# Mutating a nanobody against a Rap1a immunity protein domain

The target is a Rap1a immunity protein domain-containing protein from a Rhodospirillaceae bacterium.

Target sequence: MKNLLFLLLIFLQFTNSAIASHMDKELFLEITKTGDSRKQKFLGIYLRGLLHGLESANISLLKNEGRELYCNPHTAALSTAWLEENLLDYIVKYPTIPNSISIGILSYYVLTEKFPCPKTADF

Starting nanobody, numbered sequentially along the chain: QVQLVESGGGLVRTGGSLRLSCAASGSTSSFLQVKWYRQAPGLQREWIATIYFDGGTIYASSVEGRFTGSRENEETVYLYLNNLEPEDTAVYYCEVWLEGENVAYWGQGTQVTVSS

Modelled complex:
């Protein structure tokens, strides 16, 4: 009985400690400052996936609900270099951002700040 | 004063085509983005197309393949309506986002009526 409860608590600790699969601010800054070429390539692939995901979600909302998360006036895809630069600028602009925040969330904030949607006058 | 005017609506039969236009007067700013909406009687306004600054377009699933948007110039945009169906009957509006502004402008709308 006691050994089973102890094993259950250990199991719950492992499930609660599952390795996060996302990049946070701390890791992003580490790679940009001191990352070797392999880590820099990984960052580029990660940011490309993030941009594609956010762009796809934005298009899906537009097509199905007629609304957007952010309003890019152009159709050209944003580059990973653009996103990296603007993530760095955003972090400098807001120094109180927690180190544990997802760069997915920060990327969403970057997009909404850079590409705000216009207010629509009422009908 | 910026004045937006939609035009080109009318009565057509099923399978017919129309060209709508959206033009501004009183502005020197480029159309940063143009959105087309429509509103049928008793229904909520529906987004149908976006025409981007670079000429790119995206369409609602309900009209994709039938409707085509294009820019004529900095102050005029067209929407080509092809293979029209009775459910396309609505008042069509353009919403224009002008470069350097954070408020979009609406036109008065143009009526499209598709008969069976």

All structures and binding effects here are computed predictions, and none has been tested experimentally.

## Y52→G/G56→A

In the binder's CDR2, Y52 rests against target P73 and T75, while G56 only grazes T75. Is predicted binding lower or higher after Y52→G/G56→A?

Result: Much lower. The variant cannot be placed reliably on the target. Losing the tyrosine ring plausibly removes support for P73 and T75, although the added methyl at 56 may also contribute.

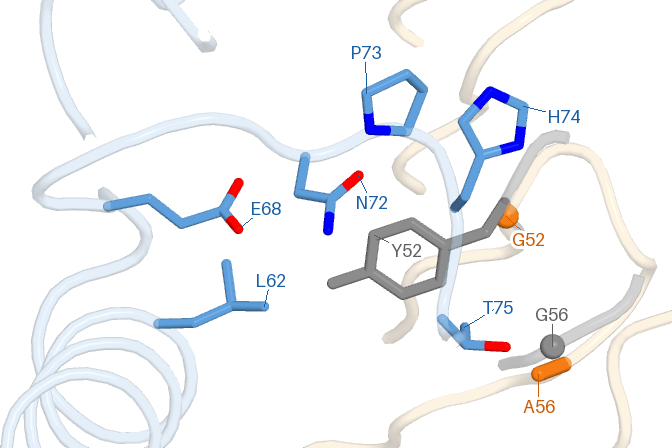
Y52→G/G56→A near target P73, H74 and T75, with old side chains gray, new ones orange and target residues blue. In every panel, a dashed line is a polar contact in that particular model; the text goes by what most predictions agree on, which may be fewer bonds.

## D54→T

Binder D54, in CDR2, lies against target H74 and T75 and hydrogen-bonds to both the side chain and backbone of T75. What's the verdict on D54→T?

Result: Unfavourable, with far weaker predicted binding. No dependable arrangement of the complex emerges. Threonine is neutral and branches close to the backbone, so it probably cannot reproduce the carboxylate's hydrogen bonds.

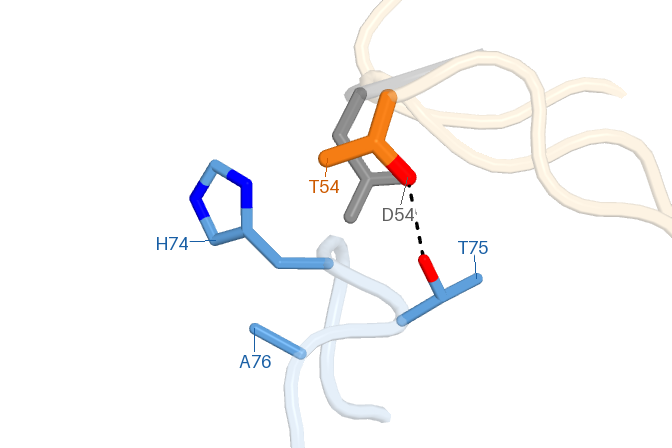
D54→T beside target H74, T75 and A76.

## W97→M

The binder's CDR3 sets W97 against target C71 and P118. Should you expect W97→M to leave binding intact, or change it?

Result: Expect a change for the worse. The variant's position on the target is uncertain. Methionine is still hydrophobic, but a flexible chain may be a poor substitute for a broad ring against proline.

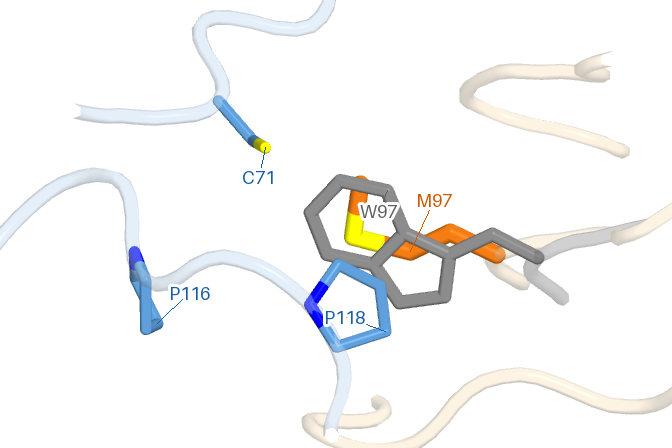
W97→M with target C71, P116 and P118.

## Y52→L/N102→W

Binder Y52 contacts target P73 and T75, and N102 in CDR3 pairs its backbone with that of target K119. Is binding worse or better with Y52→L/N102→W?

Result: Far worse, by prediction. The modelled complex is too uncertain to show new contacts. Leucine may fit less well than the flat tyrosine, or the bulky tryptophan may disturb the backbone pairing.

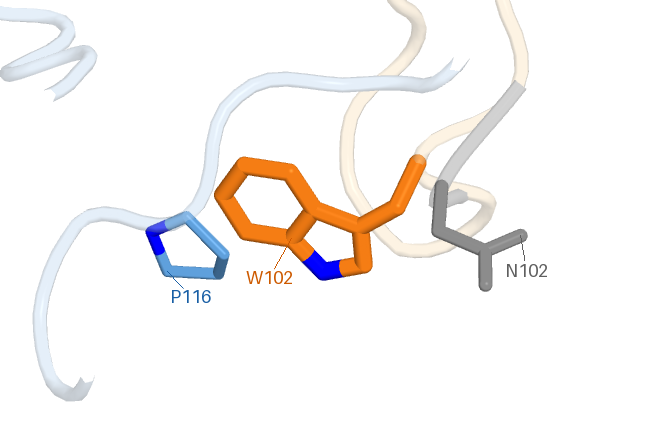
N102→W near target P116, with the variant laid onto the baseline's pose.

## V103→N/A104→E

In CDR3, binder V103 brushes target P118 and K119. Its neighbour A104 sits against P118 and shares a backbone hydrogen bond with K119. Can you make V103→N/A104→E without losing binding?

Result: No, predicted binding drops sharply. There is no convincing bound arrangement. A long, charged glutamate may not fit where alanine meets P118, though its effect cannot be separated from the asparagine's.

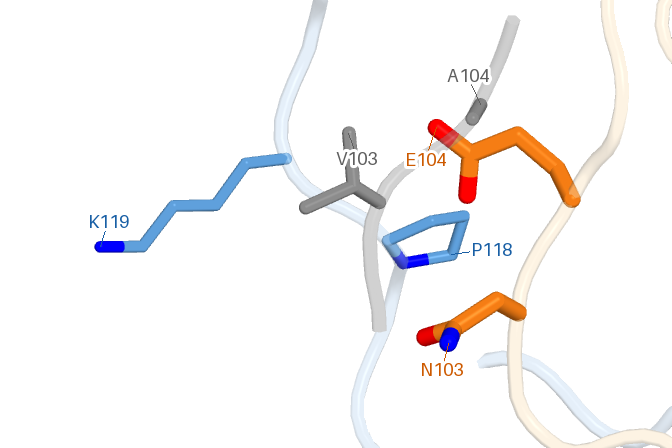
V103→N/A104→E beside target P118 and K119.

## D54→T/E95→G

Binder D54 hydrogen-bonds to target T75, and E95 in CDR3 does the same with target T120. Does predicted binding fall or rise after D54→T/E95→G?

Result: It falls steeply, and the binder has no reliable placement. D54→T is already very damaging alone, so this variant says little about E95.

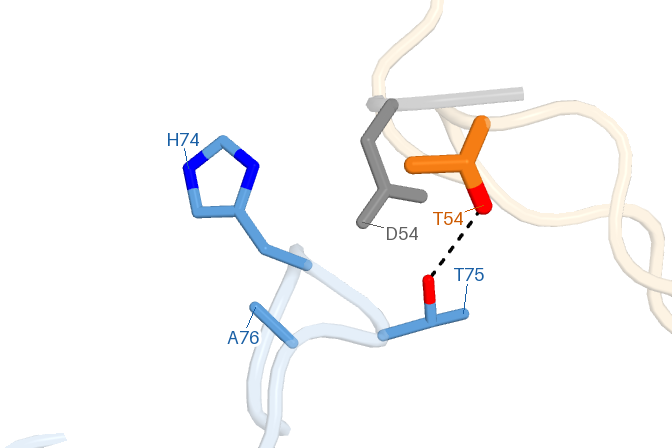
The D54→T mutation with target H74, T75 and A76.

## I58→S

Binder I58, in CDR2, nestles against I59, L62 and K63 on a target helix. What's the verdict on I58→S?

Result: Strongly unfavourable for predicted binding. The new contacts cannot be read with confidence, but a small, polar serine probably leaves this largely nonpolar patch uncovered.

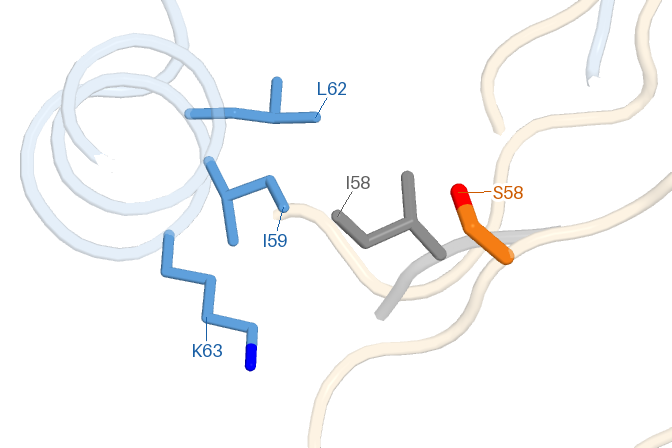
I58→S facing target I59, L62 and K63.

## Y59→L

Next along CDR2, binder Y59 makes only glancing contact with target K63. Should you expect Y59→L to preserve binding, or alter it?

Result: Expect it to stay about the same. L59 forms a backbone hydrogen bond to target K63, and binder Y52 gains a hydrogen bond to target E68, without evident benefit. The tyrosine ring at 59 seems dispensable. The starting design remains the baseline.

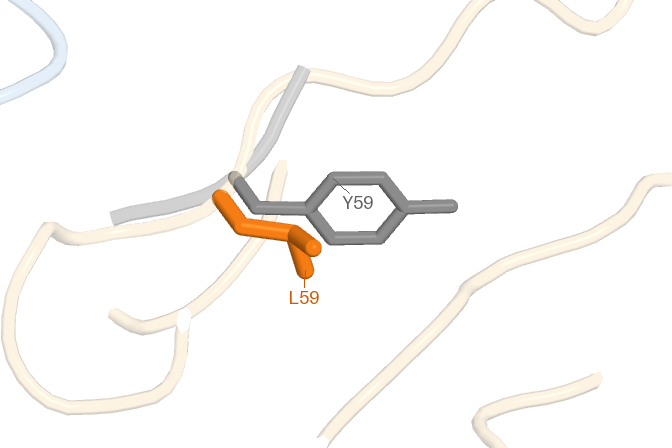
Y59→L, with no target residue close enough to be drawn.

## I58→Y/Y59→E

Binder I58 covers target I59, L62 and K63, while binder Y59 skims K63. Is binding worse or better with I58→Y/Y59→E?

Result: Better in the prediction, and this variant becomes the baseline. Y58 lies against target I59 and L62, and E59 makes a backbone hydrogen bond to K63. Binder Y52 gains a hydrogen bond to target E68, and D54 to the backbone of target A76, while framework R45 loses contact with target F123.

The larger ring at 58 may cover the helix better, since the K63 and E68 bonds also appear with the neutral Y59→L. Neither mutation is tested alone, however, so the credit belongs to the pair.

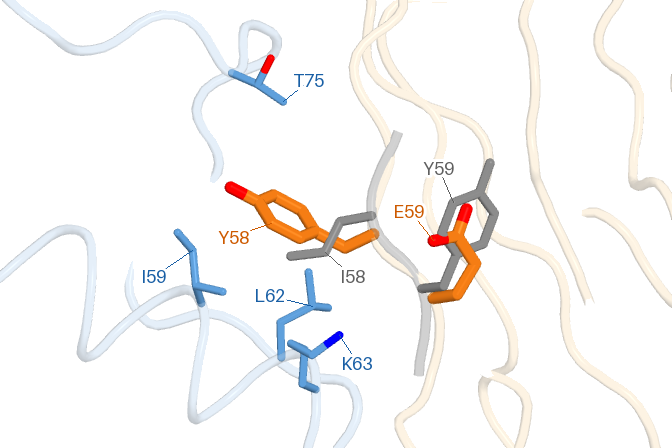
I58→Y/Y59→E with target I59, L62, K63 and T75.

## D54→N

Binder D54 now hydrogen-bonds to the backbone of target T75 and A76, as well as the T75 side chain. Can you make D54→N and still keep binding?

Result: No, binding is predicted to drop greatly. The variant finds no trustworthy position on the target. Asparagine keeps aspartate's shape but loses the charge and trades an acceptor oxygen for a donor group. Together with D54→T, this suggests that the target loop needs a carboxylate.

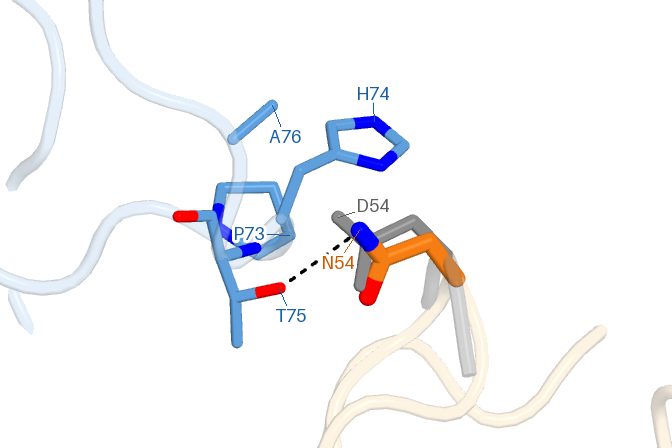
D54→N beside target P73, H74, T75 and A76.

## Y105→F

Binder Y105, at the end of CDR3, scarcely reaches target A121. Is predicted binding lower or higher after Y105→F?

Result: Neither; essentially the same. F105 makes no consistent target contact, so the hydroxyl probably contributes little. The baseline keeps Y105.

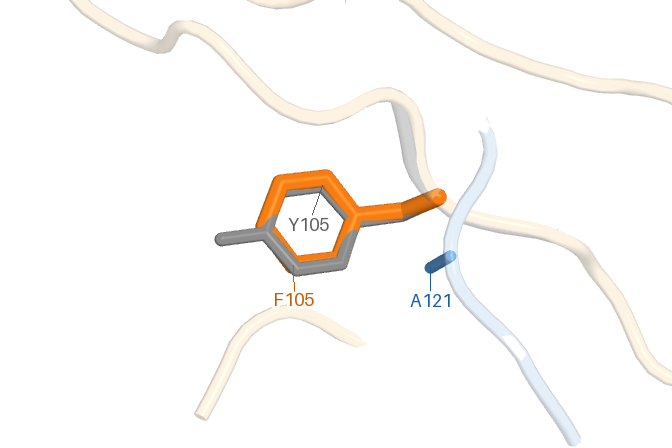
Y105→F near target A121.

## F53→Q

In CDR2, binder F53 touches target P73 and H74, and its backbone hydrogen-bonds to that of P73. What's the verdict on F53→Q?

Result: Neutral, with predicted binding about unchanged. Q53 loses the H74 contact but still touches P73 and keeps the hydrogen bond. The backbone seems to matter more here than the ring. F53 stays in the baseline.

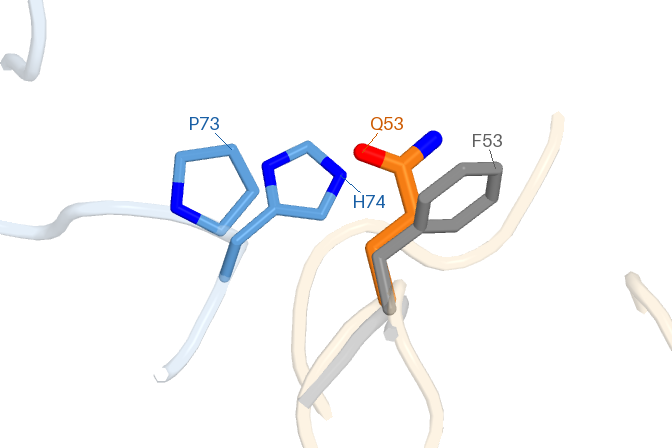
F53→Q with target P73 and H74.

## Y52→L/F53→Y

Binder Y52 leans on target P73 and T75 and hydrogen-bonds to E68, while F53 meets target P73 and H74. Should you expect Y52→L/F53→Y to leave binding intact, or change it?

Result: Expect a large change for the worse, with no well-defined complex. Position 53 tolerates glutamine, and every variant lacking Y52 fares badly, so suspicion falls on Y52→L. That remains an inference, because Y52 is never mutated alone.

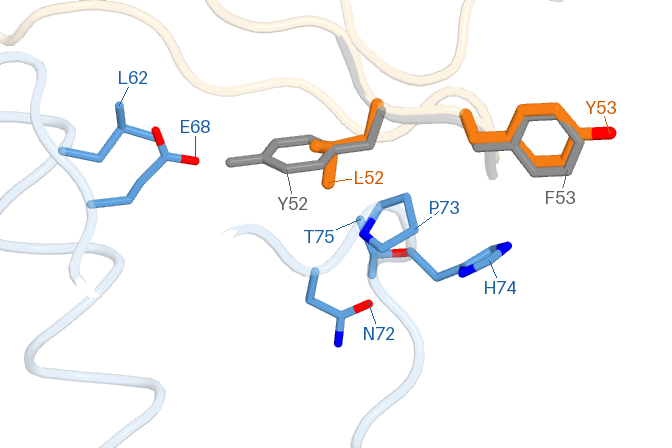
Y52→L/F53→Y among target E68, P73, H74 and T75.

## Q33→R

Binder Q33, in CDR1, is only just in contact with target E68 and N72. Is binding worse or better with Q33→R?

Result: Far better, as computed, and R33 joins Y58 and E59 in the baseline. Arginine forms a salt bridge with target E68 and lies against P118. Its length and positive charge likely let it engage an acidic residue that glutamine hardly uses.

Elsewhere, binder K35 gains a hydrogen bond to the backbone of target G66, T50 meets target L62, and R45 regains target F123. Binder E59 loses its backbone bond to target K63.

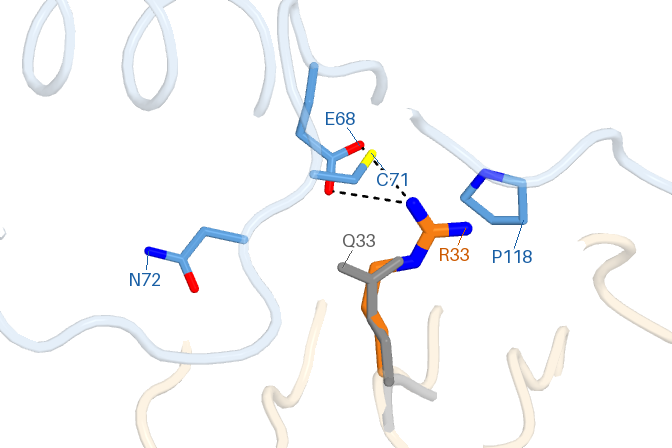
Q33→R with target E68, C71, N72 and P118.

## R33→F

Binder R33 pairs with target E68 and contacts P118. Can you make R33→F without giving up binding?

Result: No, predicted binding weakens greatly. F33 touches target C71, P73 and P118, but the salt bridge is gone. So are binder K35's bond to target G66 and the contacts of binder T50 and Y52 with target L62. Nonpolar contact at 33 apparently cannot replace the charge pairing.

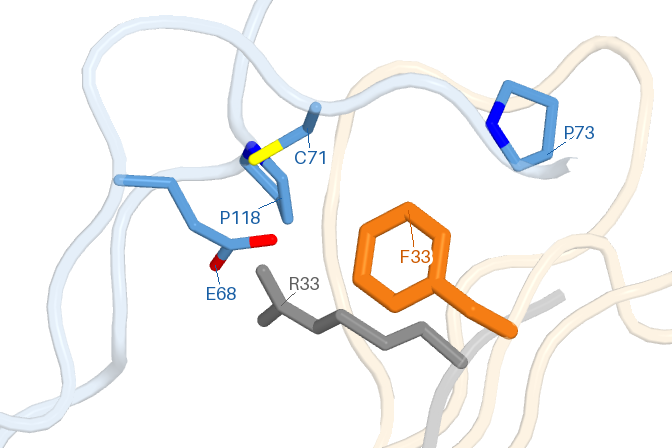
R33→F with target E68, C71, P73 and P118.

## Y58→H/E95→Q

Binder Y58 rests on target I59 and L62, while E95 touches and hydrogen-bonds to target T120. Is predicted binding lower or higher after Y58→H/E95→Q?

Result: Lower, so the baseline stands. H58 keeps the helix contacts, but Q95 loses the hydrogen bond and only grazes T120. Other contacts shift too: binder R33 trades target P118 for C71, K35 loses its bond to target G66, and T50 leaves target L62. A weaker hold on T120 is a plausible cause, though the smaller, more polar ring at 58 may share the blame.

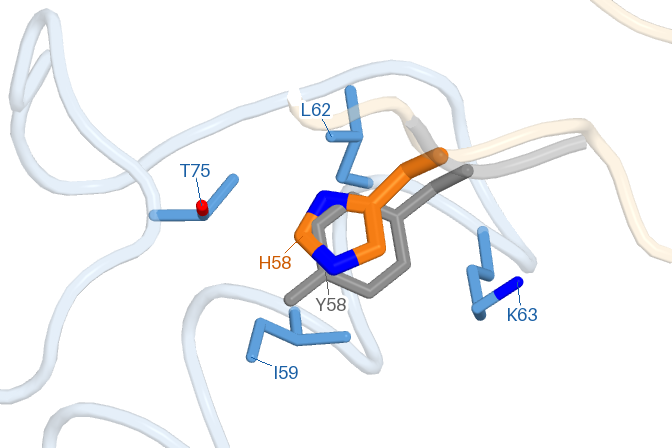
Y58→H with target I59, L62, K63 and T75.

## What this target wants from a binder

The best design carries Q33→R/I58→Y/Y59→E and is predicted to bind far better than the start, with moderate confidence in its modelled interface.

Final sequence: QVQLVESGGGLVRTGGSLRLSCAASGSTSSFLRVKWYRQAPGLQREWIATIYFDGGTYEASSVEGRFTGSRENEETVYLYLNNLEPEDTAVYYCEVWLEGENVAYWGQGTQVTVSS

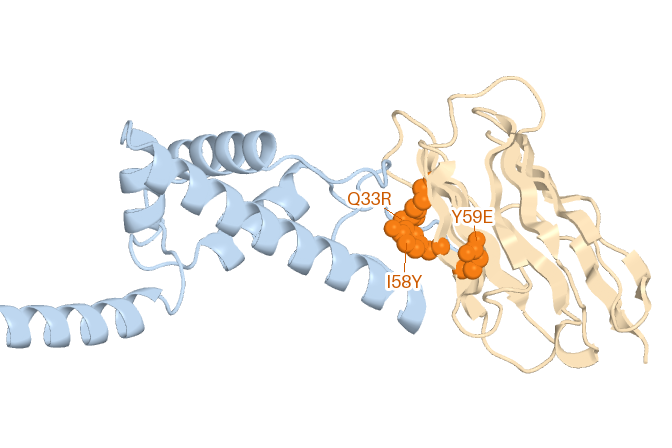
The whole final complex, with the target pale blue, the binder pale orange and the side chains of Q33→R/I58→Y/Y59→E as orange spheres.

The predictions favor positive charge facing target E68, supplied by binder R33 alongside K35, and an aspartate at binder position 54 to hydrogen-bond with target T75 and A76. They also favor substantial nonpolar surface: isoleucine or tyrosine at 58 against target I59 and L62, and tryptophan at 97 against target C71 and P118. Single mutations support the importance of each of positions 33, 54, 58 and 97.

Paired mutations argue less directly for keeping the binder's aromatic Y52 against target P73, its acidic E95 at target T120 and its small A104 against target P118. Framework residues also contribute contacts, though none is varied here: W47 and E64 meet the target helix, while R45, Y93 and W106 surround target F123.

The binder appears more forgiving at 53, 59 and 105, where contact is marginal or relies on the backbone. The predictions disfavor phenylalanine in place of R33, a small polar residue at 58, methionine at 97 and neutral replacements for D54, even one as similar in shape as asparagine.